The target is the Veg protein from a Tissierellia bacterium, possibly a single domain of it: MNTVKTLQDIRRTMEDLIGEQVQLRTDKGRKRIIIKEGIVTATYPSLFVVDVGEGSRERMVSFSYADIVTETVIVTLLHGEMPQ

The starting design is an antibody Fv: VH: DVQLQESGPSLVKPSQTLSLTCSVTGDSVTSGAWSWIRKFPGNRLEYMGYVRPSGKTYYNPSLKSRISITRDTSKNQYYLDLNSVTTEDTATYYCANRGLKYWGQGTLVTVSA VL: DIVLTQSPATLSVTPGNSVSLSCRASQSVSTFLHWYQQKSHESPRLLIKFADTLMSGIPSRFSGSGSGTDFTLSINSVETEDFGMYFCQQMSSRNLTFGGGTKLEIK

Its heavy chain (HC) and light chain (LC) are each numbered sequentially, and it has no reliable placement on the target. All structures and binding effects here come from evaluating computer-built interfaces, not from measurement.

## Round 1

HC p.Pro53Leu is predicted to impair binding. Neither the rigid proline nor the larger leucine in CDR-H2 gives a settled pose, so contacts offer no explanation.

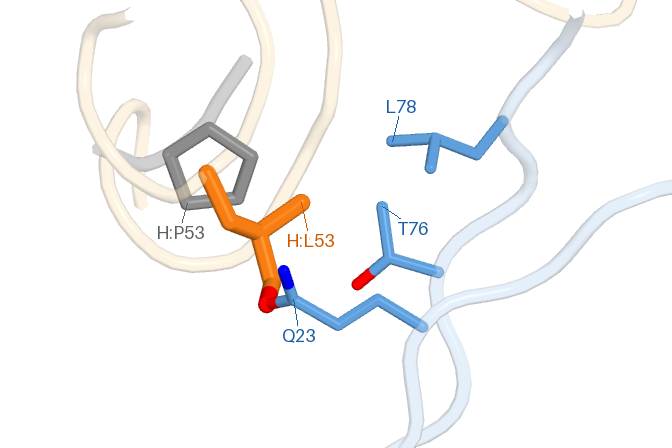
HC p.Pro53Leu near target Gln23, Thr76 and Leu78, with the old binder overlaid on the new pose (old side chain gray, new orange, target blue). Throughout, dashed lines are the polar contacts of just the one model drawn; the text follows the consensus of the predictions, so the two can differ.

## Round 2

HC p.Arg52Asn + LC p.Ser56Glu gives a poorer predicted binder. CDR-H2 loses a positive charge and CDR-L2 gains a negative one, but placement remains too uncertain to interpret.

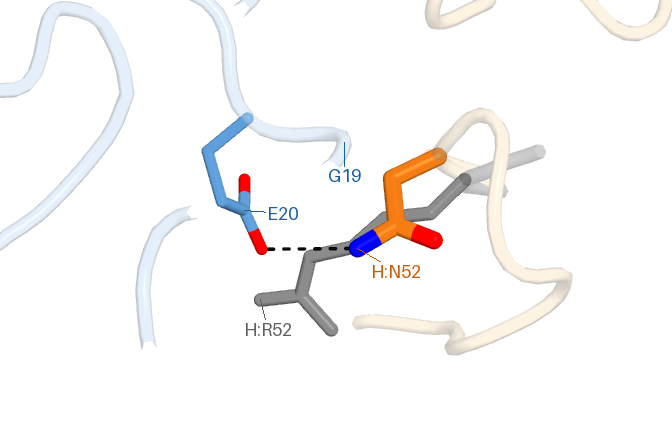
HC p.Arg52Asn near target Gly19 and Glu20, with the old binder overlaid on the new pose.

## Round 3

HC p.Pro53Leu + HC p.Ser54Thr is predicted to impair binding. This bulkier CDR-H2 also lacks dependable contacts, and the start remains the best design so far.

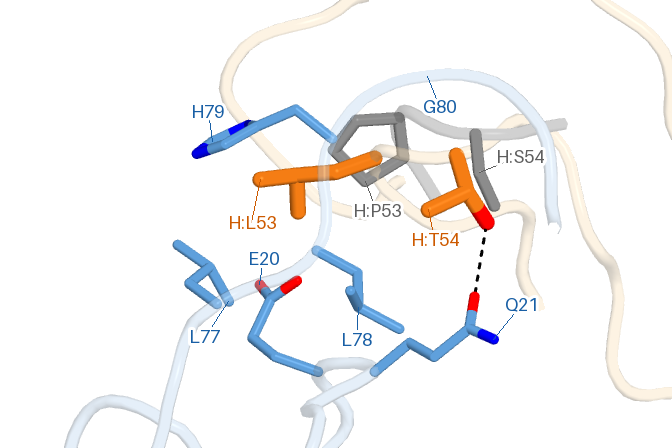
HC p.Pro53Leu + HC p.Ser54Thr near target Glu20, Gln21 and Leu77 to Gly80, with the old binder overlaid on the new pose.

## Round 4

HC p.Pro53Val + LC p.Asp52Ser is predicted to improve binding greatly, and both edits carry forward. A defined pose emerges: HC Val53 rests against target Glu15 and Ile18, and its backbone hydrogen-bonds to Asp16. LC Ser52, in CDR-L2, grazes target Gly55 and Ser56. Compact valine may suit the helix end, while removing aspartate may ease repulsion from an acidic target loop. Their contributions cannot be separated.

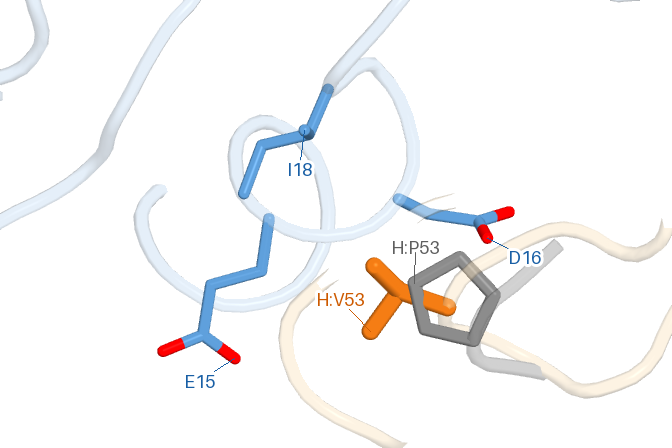
HC p.Pro53Val beside target Glu15, Asp16 and Ile18, with the old binder overlaid on the new pose.

## Round 5

HC p.Gly99Gln yields a far better predicted binder and is kept. The CDR-H3 glycine had no consistent target contact, whereas glutamine lies against target Gly19 and Ile39. It probably fills empty space over these strand residues.

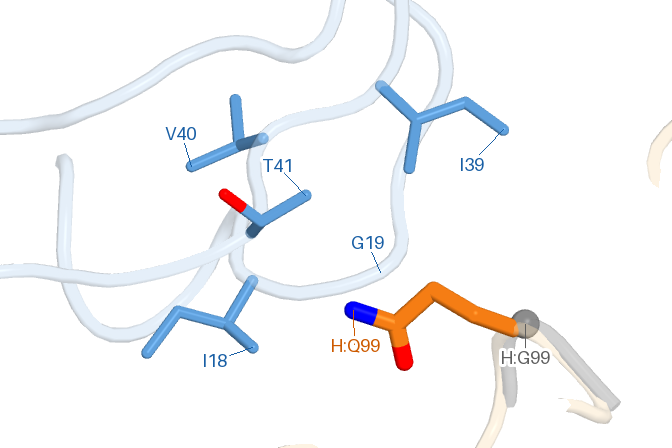
HC p.Gly99Gln with target Ile18, Gly19 and Ile39 to Thr41.

## Round 6

HC p.Val53Pro, a reversion, is predicted to impair binding relative to the best design so far. Proline touches target Glu15 and Asp16 but loses valine's Ile18 contact and backbone hydrogen bond to Asp16. Its ring lacks an amide hydrogen and restricts the loop, which may explain the poorer fit.

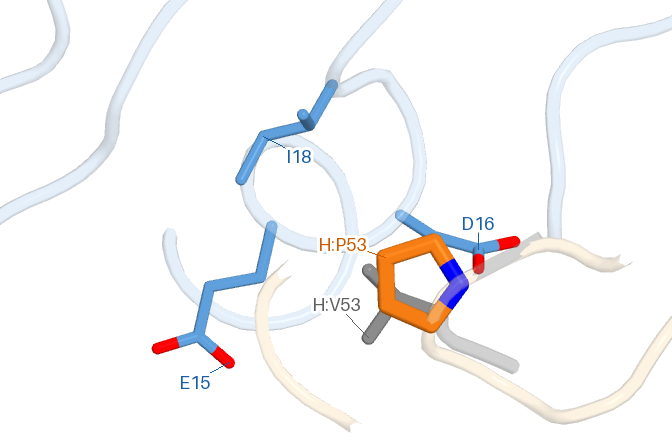
HC p.Val53Pro with target Glu15, Asp16 and Ile18.

## Round 7

HC p.Arg98Ile + LC p.Thr53Ile makes a much poorer predicted binder. In CDR-H3, HC Arg98 hydrogen-bonded to the target Gly19 backbone; isoleucine only leans on Ile18. In CDR-L2, LC Ile53 keeps threonine's packing on target Arg57 and Glu58 and adds Gly53, but loses the hydrogen bond to the Gly55 backbone. HC Arg52 also trades its Asp16 salt bridge for bonds to target backbone. Nonpolar side chains seem ill suited to at least one edited site.

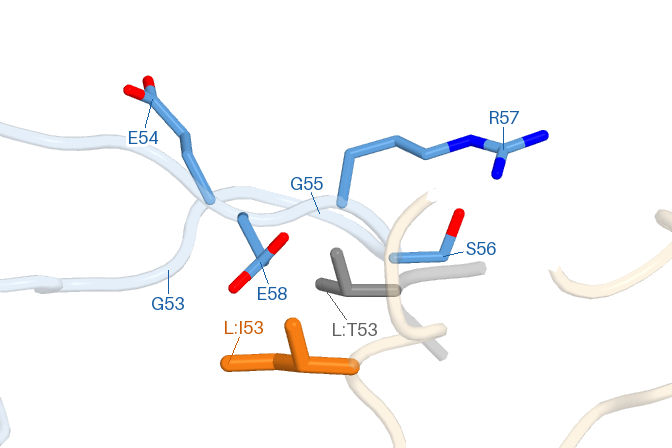
LC p.Thr53Ile along target Gly53 to Glu58.

## Round 8

HC p.Arg52His + HC p.Arg98Asn is predicted to impair binding severely. HC Arg52 formed a salt bridge with target Asp16, and HC Arg98 held Gly19. With both replaced by shorter, largely neutral residues, no reliable pose remains.

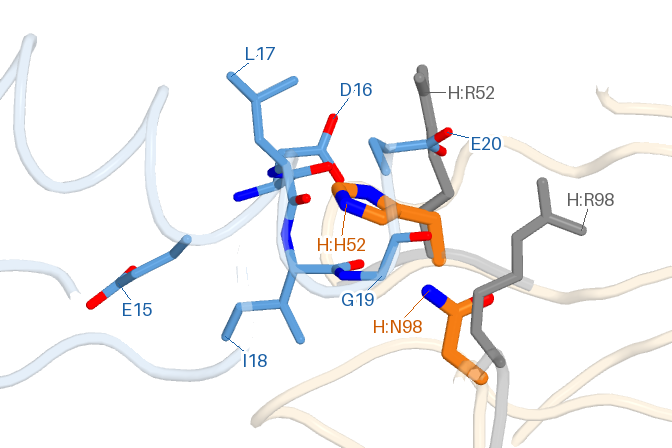
HC p.Arg52His + HC p.Arg98Asn near target Glu15 to Glu20, with the variant overlaid on the earlier pose.

## Round 9

LC p.Met91Ile is a poorer predicted binder. The CDR-L3 methionine touched target Gln21 and Ile39, with a backbone hydrogen bond to Gln21. Isoleucine retains only Ile39, and LC Phe32 loses target Gly38. A branched side chain may fit less readily than flexible methionine.

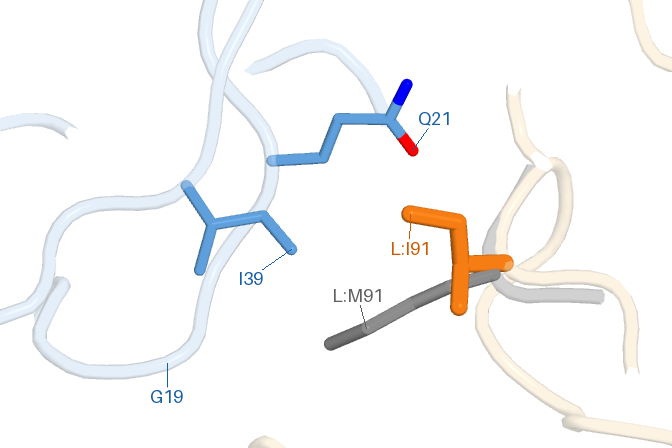
LC p.Met91Ile with target Gly19, Gln21 and Ile39.

## Round 10

LC p.Lys49Arg leaves predicted binding about the same and is not adopted. The framework lysine formed salt bridges with target Asp51 and Glu58. Arginine keeps Asp51 and touches Ile39, while HC Lys101 takes over Glu58. New CDR-L2 contacts with Glu58 appear to offset losses at target Gly19, Gln21 and Gly38.

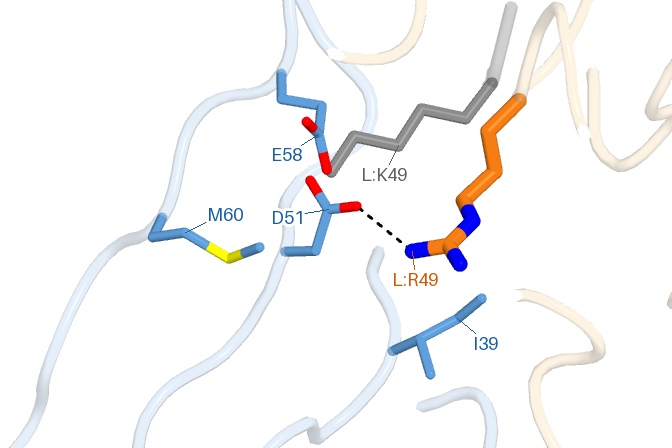
LC p.Lys49Arg with target Ile39, Asp51, Glu58 and Met60.

## Round 11

With HC p.Gln99Leu + LC p.Met91Leu, binding is predicted to be heavily impaired. HC Leu99 keeps glutamine's contacts and adds target Thr41, but LC Leu91 loses Gln21, as isoleucine did. LC Phe32 also leaves Gln21, and the HC Val53 contact with Ile18 and LC Thr53 bond to Gly55 disappear. The fit seems broadly disturbed, though neither edit can be blamed alone.

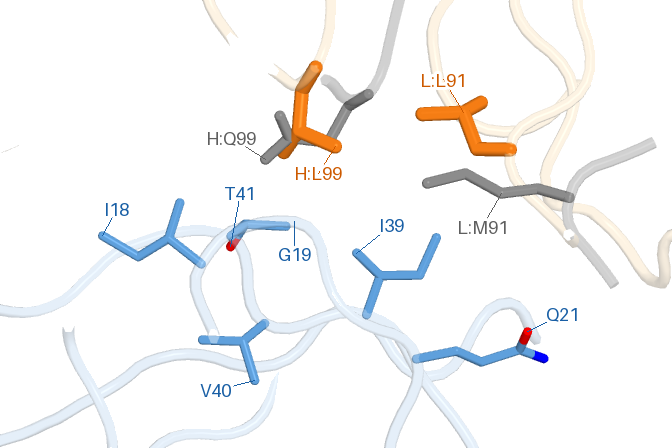
HC p.Gln99Leu + LC p.Met91Leu with target Ile18, Gly19, Gln21 and Ile39 to Thr41.

## Round 12

HC p.Arg52Tyr produces a far poorer predicted binder. Tyrosine still touches target Asp16, hydrogen-bonds to Glu20 and reaches Met82 and Pro83. However, the Asp16 salt bridge goes, along with HC Val53's hydrogen bond and HC Ser54's packing there. Wider contact apparently cannot replace the charge pair.

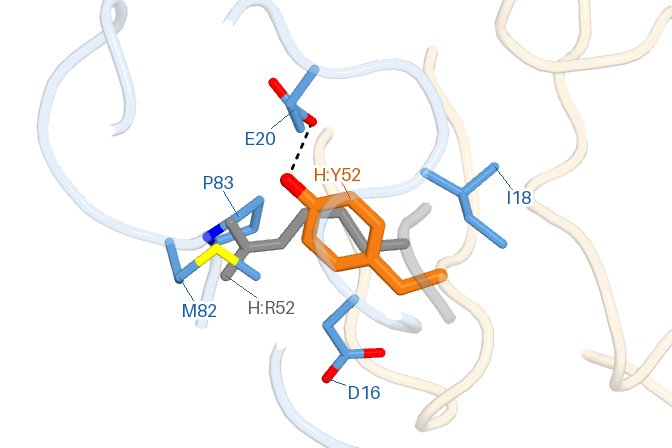
HC p.Arg52Tyr with target Asp16, Ile18, Glu20, Met82 and Pro83.

## Round 13

HC p.Lys101Tyr + LC p.Ser93Gln is predicted to improve binding, and the pair joins the best design so far. In CDR-H3, tyrosine hydrogen-bonds to target Asp51, where lysine had no lasting contact. In CDR-L3, serine only brushed target Gln21 and His79; glutamine's backbone hydrogen-bonds to both. Either edit may supply the gain, which comes despite losing HC Val53's bond to Asp16.

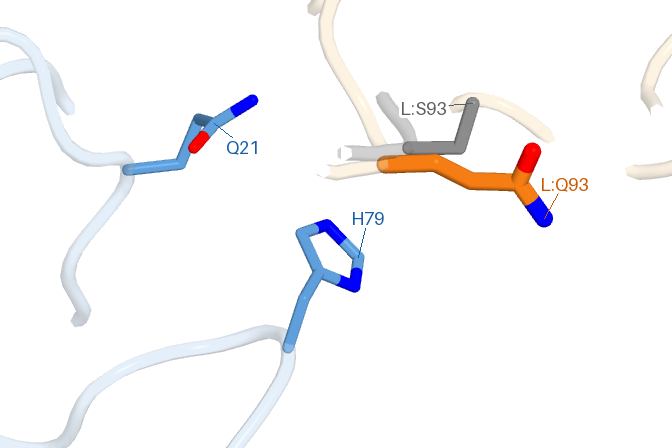
LC p.Ser93Gln with target Gln21 and His79.

## Round 14

HC p.Arg52His is predicted to impair binding sharply. Histidine touches target Asp16 and bonds to the Glu15 backbone, but forms no salt bridge. Neighbouring HC Tyr50, Val53 and Ser54 lose interactions with target Glu20, Ile18 and Asp16, respectively. Arginine's reach and charge probably steady all of CDR-H2.

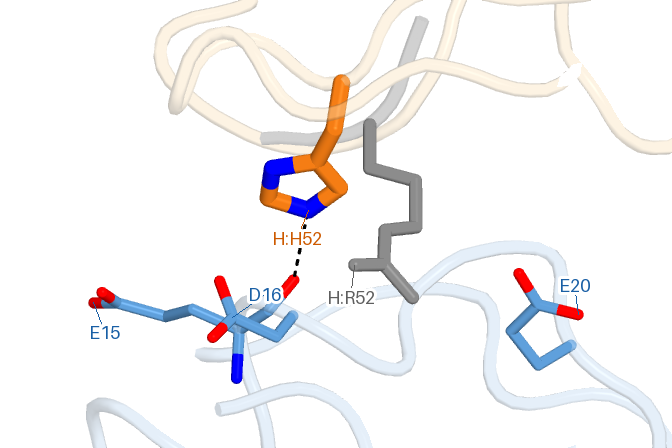
HC p.Arg52His with target Glu15, Asp16 and Glu20.

## Round 15

HC p.Arg98Glu gives a much poorer predicted binder. By now arginine both holds the target Gly19 backbone and forms a salt bridge with Glu20. Glutamate leaves no trustworthy pose, plausibly because it cannot donate that hydrogen bond and repels Glu20.

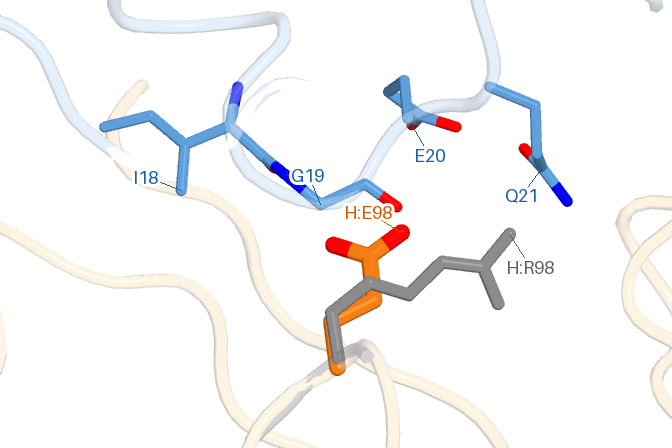
HC p.Arg98Glu near target Ile18 to Gln21, with the variant overlaid on the earlier pose.

## What the target favors

The best design overall comes from round 13 and carries HC p.Pro53Val + HC p.Gly99Gln + HC p.Lys101Tyr + LC p.Asp52Ser + LC p.Ser93Gln: VH: DVQLQESGPSLVKPSQTLSLTCSVTGDSVTSGAWSWIRKFPGNRLEYMGYVRVSGKTYYNPSLKSRISITRDTSKNQYYLDLNSVTTEDTATYYCANRQLYYWGQGTLVTVSA VL: DIVLTQSPATLSVTPGNSVSLSCRASQSVSTFLHWYQQKSHESPRLLIKFASTLMSGIPSRFSGSGSGTDFTLSINSVETEDFGMYFCQQMSQRNLTFGGGTKLEIK

It is a far better predicted binder than the start, with a confidently modelled interface.

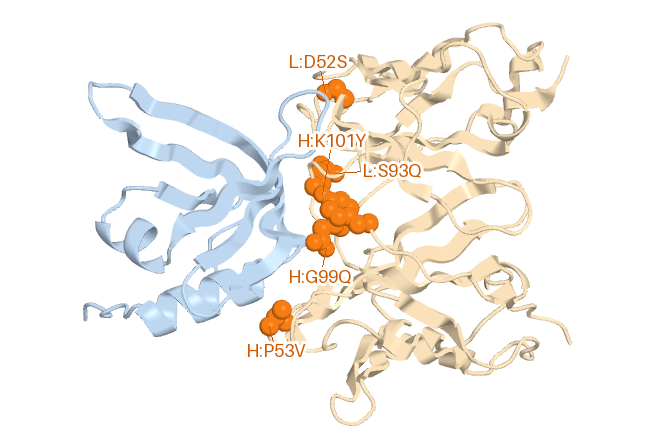
The final complex, with the target pale blue, the binder pale orange and side chains differing from the start as orange spheres.

The predictions favor long, positive side chains facing the target's acids: HC Arg52 at Asp16, HC Arg98 at Glu20, and lysine or arginine at LC position 49 beside Asp51. They favor compact HC Val53 against target Ile18, and unbranched HC Gln99 and LC Met91 over Ile39. LC Phe32 and Phe50, never varied, provide aromatic packing around target Gly38.

Hydrogen bonds complete the modelled interface: HC Tyr50, Ser54 and Tyr101 engage target Glu20, Asp16 and Asp51, respectively; small hydroxyl residues at LC positions 52 and 53 meet the Gly55 backbone; and the CDR-L3 backbone holds Gln21 and His79.

The predictions argue against replacing either key HC arginine, using proline at HC position 53, branching at LC position 91, or trading polar anchors for extra nonpolar contact.